Q: The target is a ribosomal-protein-alanine N-acetyltransferase from Chloroflexota: MALPLISPMVPDDLDAVMRLERQCFREPWSRRMYLSDLTNNELATYLVVRPGEGSVEGALPPILAYGGFWLMVDEAHIATIASHPDWRGCGLGLWLMLALLDRAMARGATVSTLEVRAGNRSARLLYEKLGYQVAGVRYRYYRDGEDGLILTTPPLDGPAMRERMTMVRAAVVEKLMRRFVIASST

The starting design is a 66-residue minibinder: QRKEEAKKKLMKMILRRFKIELEDNRDAGKVLFNLIKYFKYFDGEELEEFLEKAEEIVEEVEEEKQ

In silico complex, binder last:
Amino acid sequence: MALPLISPMVPDDLDAVMRLERQCFREPWSRRMYLSDLTNNELATYLVVRPGEGSVEGALPPILAYGGFWLMVDEAHIATIASHPDWRGCGLGLWLMLALLDRAMARGATVSTLEVRAGNRSARLLYEKLGYQVAGVRYRYYRDGEDGLILTTPPLDGPAMRERMTMVRAAVVEKLMRRFVIASST
Amino acid sequence: QRKEEAKKKLMKMILRRFKIELEDNRDAGKVLFNLIKYFKYFDGEELEEFLEKAEEIVEEVEEEKQ
Repeated sequence: MALPLISPMVPDDLDAVMRLERQCFREPWSRRMYLSDLTNNELATYLVVRPGEGSVEGALPPILAYGGFWLMVDEAHIATIASHPDWRGCGLGLWLMLALLDRAMARGATVSTLEVRAGNRSARLLYEKLGYQVAGVRYRYYRDGEDGLILTTPPLDGPAMRERMTMVRAAVVEKLMRRFVIASST
Repeated sequence: QRKEEAKKKLMKMILRRFKIELEDNRDAGKVLFNLIKYFKYFDGEELEEFLEKAEEIVEEVEEEKQ
């Protein structure tokens, strides 16, 4: 079994994406929202994480994680990111974020931003590993009244950020190898 | 210029998503409030254009609900 694959999201993925979206978010996006971004939004990039080549059919869900960004001038705004609930904690979120940031830099992004629930400690720790820092607060941003934190990276093309991404990538690959390659000891 | 073209594309993207959110969401006030995060990308004239178009969309969506 190989490492999970990352590839562009396509409309055929939306049945699986929508099932995860409803599990992962209190205020899920609609199928129409995703379809609009996939077909009518040149500023959007969406990726999915799939089982690696040679995986046994049915052994893994068809989509392990997904996410995307909007290119806002020179800023890559992470619009959404989610991991399959049964596969959290094994590095899929970081793996996907690295791919999103690589794509964003290739498209001319110099910085990345996002909003996260103030109480979402696991997501905040993930973003902190990637160099995101709190830049502000959006008071009562979420429908239930929870504050949103605004997070931003230092310059993506700077040497500190390149070194950080290199180190994070190496650690994530090792973690994924243990989970998806070595642990499948058959 | 290149920056102005990028801002026009951004405005179009934001307004398209805003309309979908209004159509899909029962809390129109929250959807409107969330537009504030985009104000930093637009200057005075651009911001006025953005807000005018957003108001037109609100009117369109409310008429469609009748």

How does it sit?

A: All structures and outcomes here are computed predictions, with no binding measurements behind them. The binder's first helix lies across target Met33, Leu43, Trp70 and Met72, with salt bridges to Arg32, Asp37 and Glu42. Its second helix also reaches Trp70 and Met72, along with target Glu75 and Tyr141.

Q: Binder Arg17, in the first helix, touches target Trp29, Met33 and Trp70 and forms a salt bridge with Asp37. Would Arg17Leu hold the target more firmly?

A: No, far less firmly, by prediction. The candidate has no reliable docked position, so its contacts cannot be read. Leucine cannot pair with Asp37, which is a plausible cause.

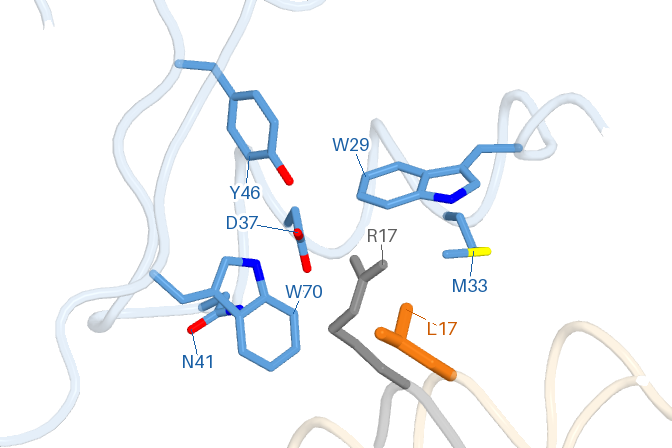
Arg17Leu near target Trp29, Met33, Asp37 and Trp70, with the old side chain gray, the new one orange and target residues blue. In every panel, a dashed line is a polar contact in that particular model; only those that persist from model to model count as bonds in the text.

Q: How would you characterise binding with Arg17Gln, replacing that same partner of Asp37?

A: Severely impaired in the model, again without a trustworthy placement. Glutamine is polar but shorter and uncharged, so polarity alone seems insufficient.

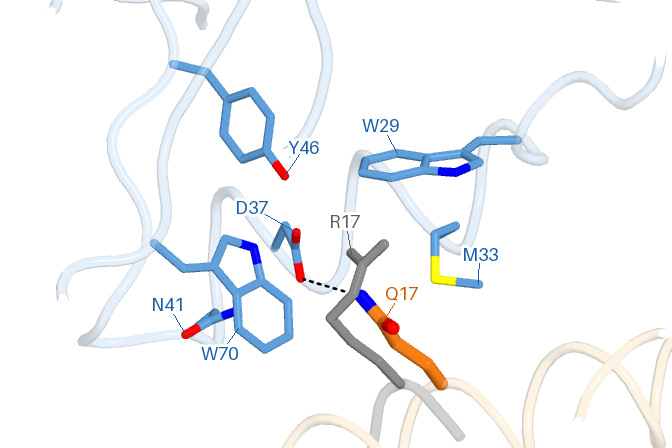
Arg17Gln near target Trp29, Met33, Asp37 and Trp70.

Q: Binder Met13 rests against target Asn41, Leu43 and Trp70, while Phe33, in the second helix, grazes target Tyr139. Will Met13Gln+Phe33Leu engage the target more strongly?

A: Yes, the prediction is stronger binding, making this the best design so far. Gln13 keeps methionine's neighbours and adds a hydrogen bond to the backbone of target Asn40. Leu33 has no consistent contact, and binder Lys3 and Ala6 now meet target Val73. The hydrogen bond may help, but neither mutation can be credited separately.

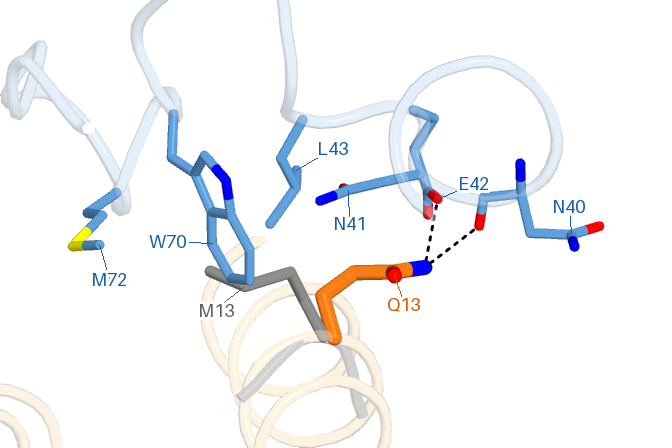
Met13Gln near target Asn40, Asn41, Leu43 and Trp70.

Q: Binder Ile14, in the first helix, only brushes target Trp70. Should Ile14Lys go into an affinity-maturation round?

A: No, it is predicted to undermine binding badly. Lysine makes fuller contact with Trp70, but a long, charged side chain may be hard to accommodate beside that ring.

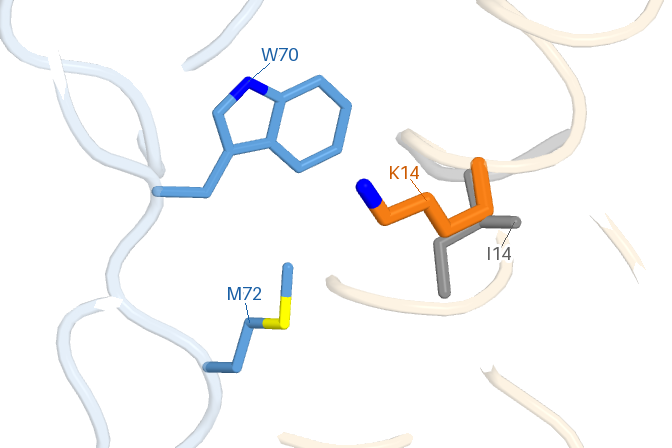
Ile14Lys near target Trp70 and Met72.

Q: Does Ile14Ala, at that same light contact with Trp70, make the binder stick better?

A: Yes, modelled binding improves, and this becomes the best design so far, retaining Gln13 and Leu33. Alanine still only skims Trp70. Elsewhere, binder Arg26 gains contact with target Met33 as Glu21 loses it, and binder Asp27 forms a salt bridge with target Arg143. A small, helix-friendly residue may let the binder settle differently.

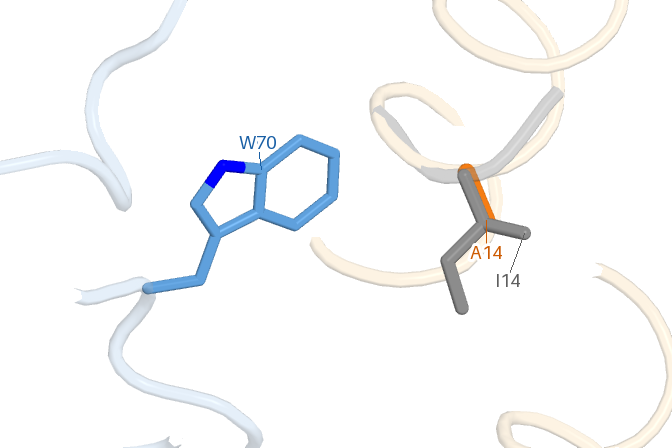
Ile14Ala beside target Trp70.

Q: Binder Arg17 now touches target Met33 and Trp70 and still pairs with Asp37. Lys40, in the second helix, pairs with target Glu75. With Arg17Met+Lys40Arg, would the complex be more or less stable?

A: Less stable, according to the model. Arg40 preserves the Glu75 salt bridge, and Met17 keeps the Met33 and Trp70 contacts but loses the pairing with Asp37. That loss is the natural suspect, though this candidate cannot separate the mutations.

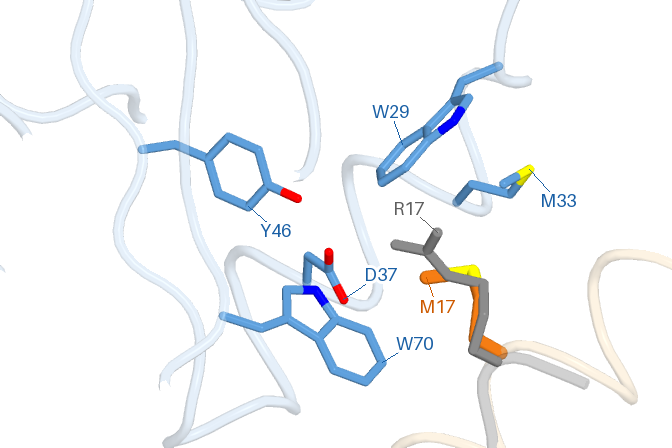
Arg17Met near target Met33, Asp37 and Trp70.

Q: Binder Ala6, early in the first helix, sits against target Val73, and Leu33 now contacts target Tyr141. Would Ala6Tyr+Leu33Ile give a firmer hold?

A: No, the predicted hold is much weaker. Ile33 touches target Arg138 and Tyr141, but Tyr6 finds no lasting partner, and binder Lys3 loses Val73 too. Tyrosine may be too bulky there, although the pair alone cannot establish that.

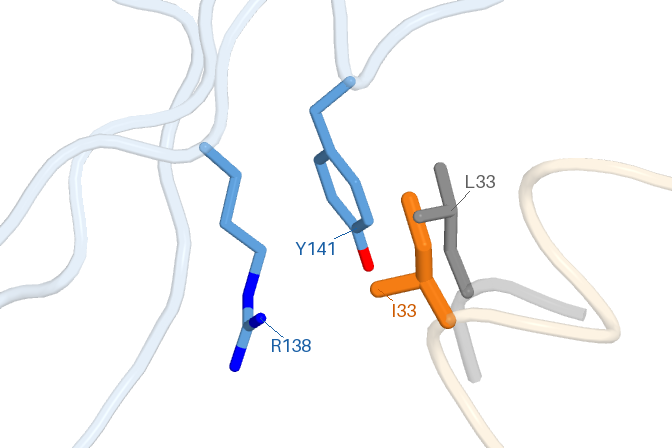
Leu33Ile near target Arg138 and Tyr141.

Q: What is the outcome of Arg17Met alone, replacing the arginine that meets target Met33, Asp37 and Trp70?

A: Impaired binding is predicted, so this mutation is costly even without Lys40Arg. Methionine retains the nonpolar contacts but not the Asp37 salt bridge, and binder Lys37 also loses its bridge to target Glu115. Like leucine and glutamine, methionine lacks the positive charge this site appears to need.

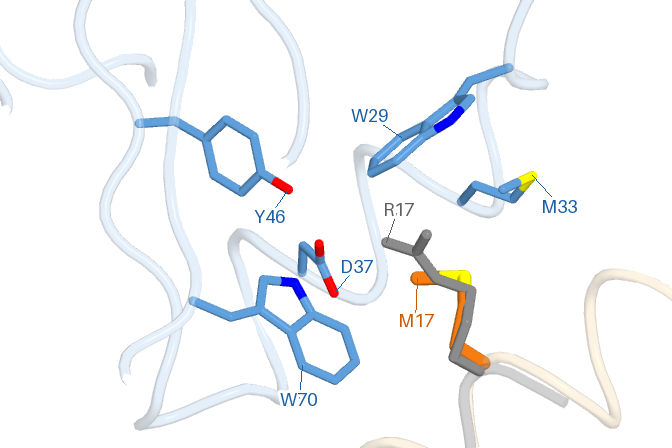
Arg17Met near target Trp29, Met33, Asp37 and Trp70.

Q: Binder Leu33 lies against target Tyr141. Will Leu33Arg strengthen the interaction?

A: No, the computed strength is about the same, so leucine stays. Arginine makes only glancing contact with Tyr141, suggesting that close packing here matters little.

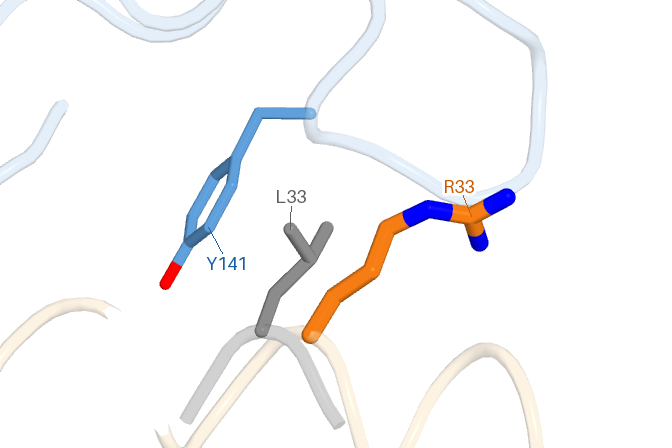
Leu33Arg beside target Tyr141.

Q: Binder Asp24, at the end of the first helix, hydrogen-bonds to target Ser30. Is Asp24Glu worth including in affinity maturation?

A: It is optional, as predicted binding seems unaffected, and it is not carried forward. Glutamate keeps the Ser30 hydrogen bond, so either acid apparently serves.

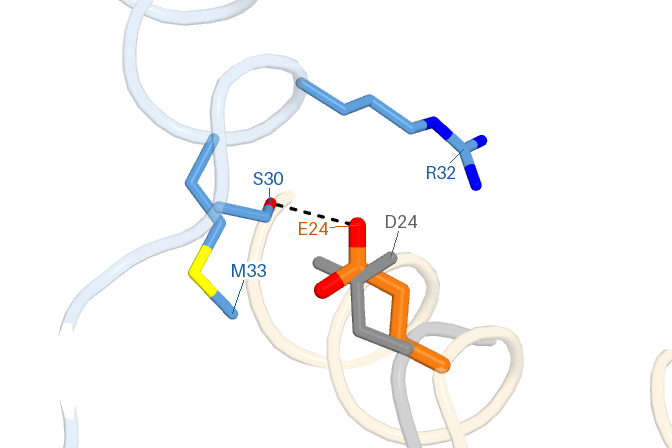
Asp24Glu near target Ser30, Arg32 and Met33.

Q: Returning to binder Leu33 and its contact with target Tyr141, does Leu33Ile alone improve binding?

A: No, modelled binding stays roughly where it was. Isoleucine, similarly sized and nonpolar, still meets Tyr141. This points to Ala6Tyr as the likely source of the earlier pair's large drop.

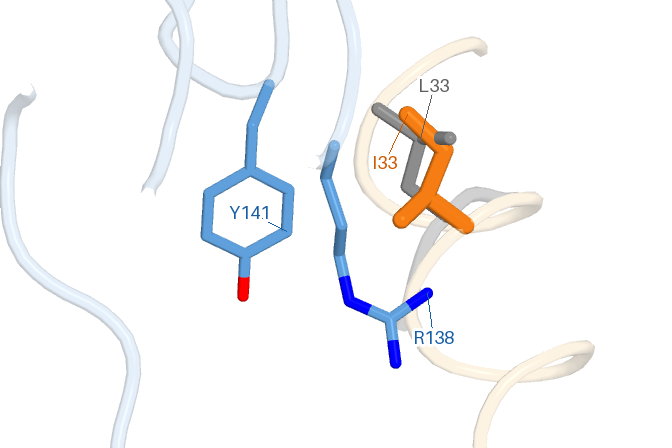
Leu33Ile near target Arg138 and Tyr141.

Q: Binder Ile20, in the first helix, leans on target Met33. How stable would the complex be with Ile20Met?

A: About equally stable in the prediction, so isoleucine remains. Met20 touches target Arg32, Met33 and Ser36, with a backbone hydrogen bond to Arg32. The contacts do not explain why this wider reach brings no gain.

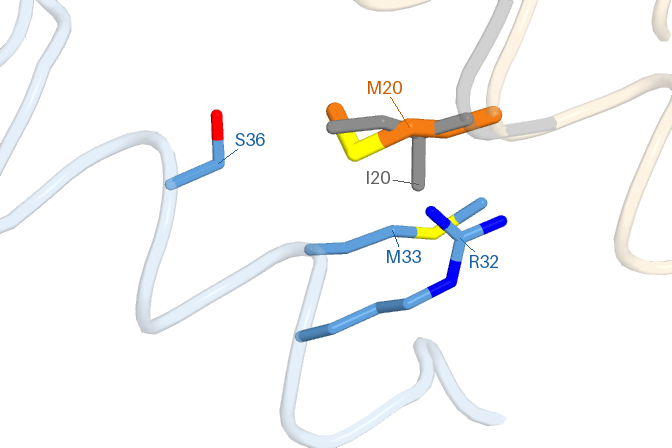
Ile20Met near target Arg32, Met33 and Ser36.

Q: Binder Arg26, in the loop between the helices, hydrogen-bonds to the backbone of target Glu27 and Pro28, forms a salt bridge with Glu27 and touches Met33. Arg17 meets target Met33, Asp37 and Trp70. Would Arg17Leu+Arg26Met grip more firmly?

A: No, a far looser grip is predicted. Leu17 retains Met33 and Trp70 but loses Asp37, while Met26 makes no persistent contact. Losing both charges probably matters, but Arg17Leu was already very damaging in the starting design, so Arg26's share is unclear.

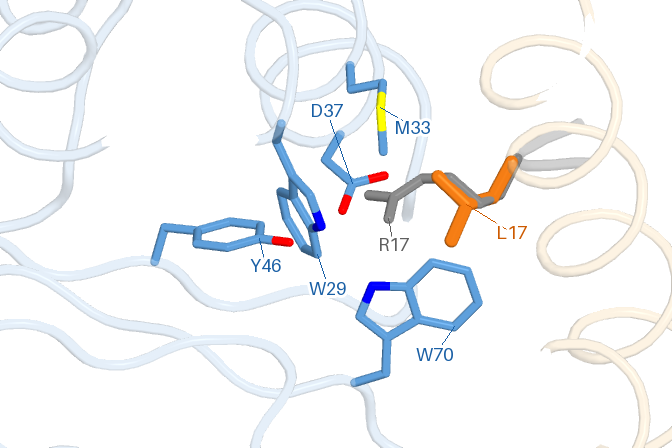
Arg17Leu near target Met33, Asp37 and Trp70.

Q: Binder Asp27, also in the loop, lies against target Arg143, forms a salt bridge with it and has a backbone hydrogen bond to target Glu27. Lys30, in the second helix, touches target Tyr141. How does Asp27Phe+Lys30Leu affect binding?

A: Predicted binding is essentially unchanged, and neither mutation is kept. Phe27 rests against Arg143 without the salt bridge or backbone bond, and Leu30 touches target Glu27 instead of Tyr141. An aromatic ring can interact favorably with arginine, which might compensate, as might the new leucine contact.

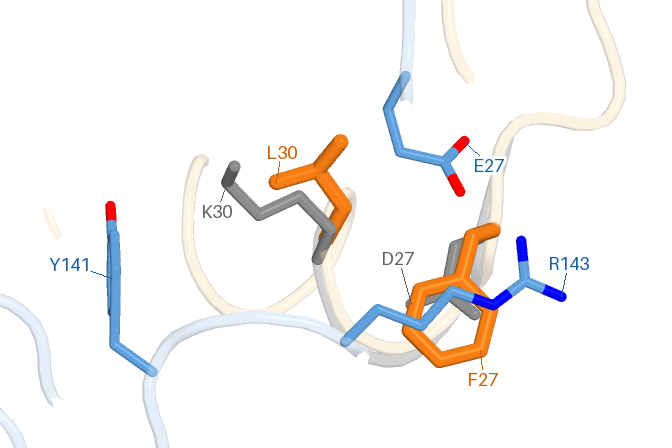
Asp27Phe+Lys30Leu near target Glu27, Tyr141 and Arg143.

Q: Will Lys30Arg, replacing that same neighbour of target Tyr141, engage the target more strongly?

A: No, about as strongly in the model, so lysine stays. Arg30 contacts target Arg143 instead, while binder Arg26 loses its backbone-directed hydrogen bonds and its Met33 contact. This region seems to tolerate some rearrangement.

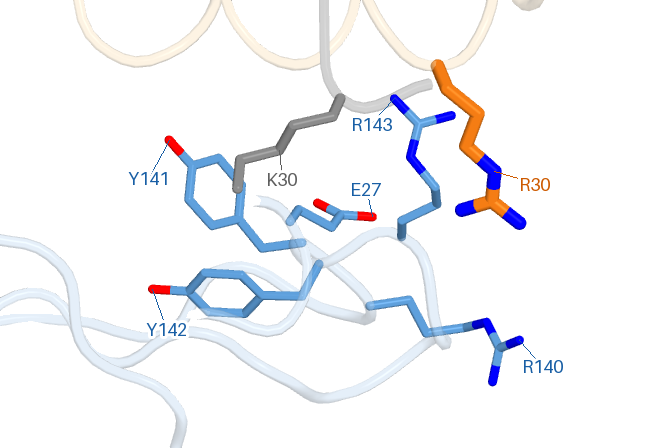
Lys30Arg near target Glu27, Tyr141 and Arg143.

Q: Binder Asp27 pairs with target Arg143 and bonds through its backbone to target Glu27. Should Asp27Ile go into affinity maturation?

A: No, it is expected to weaken binding greatly. Ile27 still touches Arg143 but loses both polar interactions, and binder Lys30 leaves target Tyr141. Phe27 lost those same polar interactions without harm when paired with Leu30, so charge is probably not the whole explanation. Isoleucine lacks a ring to lay against arginine, and its branching near the backbone may strain the loop.

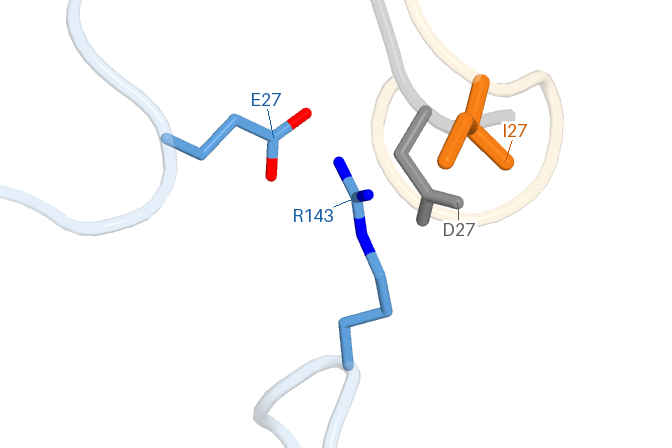
Asp27Ile near target Glu27 and Arg143.

Q: Which design is best overall?

A: The one carrying Met13Gln+Ile14Ala+Phe33Leu. It is predicted to bind far better than the start, with a confidently modelled interface.

Its sequence is: QRKEEAKKKLMKQALRRFKIELEDNRDAGKVLLNLIKYFKYFDGEELEEFLEKAEEIVEEVEEEKQ

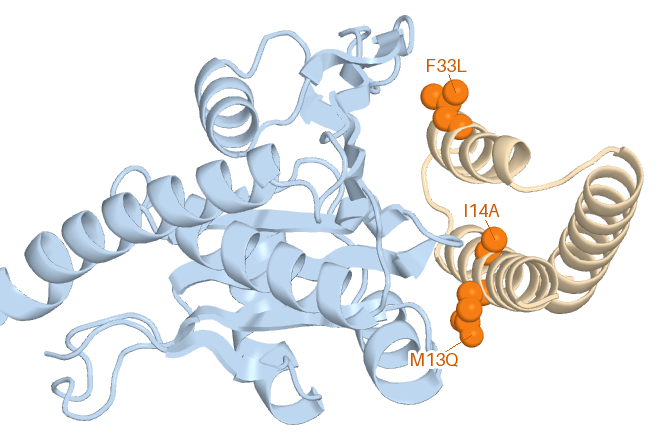
The whole final complex, with the target pale blue, the binder pale orange and side chains that differ from the start as orange spheres.

Q: What does this target want from a binder?

A: Above all, the predictions favor arginine at binder position 17, pairing with target Asp37 while lying against Met33 and Trp70. They favor small residues at 14, beside target Trp70, and probably at 6, against Val73. Glutamine at 13 supplies a hydrogen bond to target Asn40, though its benefit is seen only together with Leu33.

In the loop, the favored design keeps Arg26 against target Glu27 and Asp27 against target Arg143. Binder Leu10, Tyr38 and Tyr41 cover the nonpolar patch around target Met72, while Lys9, Lys37 and Lys40 pair with target Glu42, Glu115 and Glu75 respectively. None of these six is varied alone, so their importance is inferred from contacts.

There is latitude elsewhere in the binder: isoleucine or methionine at 20, either acid at 24, lysine or arginine at 30, and leucine, isoleucine or arginine at 33. The predictions argue against uncharged replacements at 17, lysine at 14, isoleucine at 27 and probably a bulky ring at 6.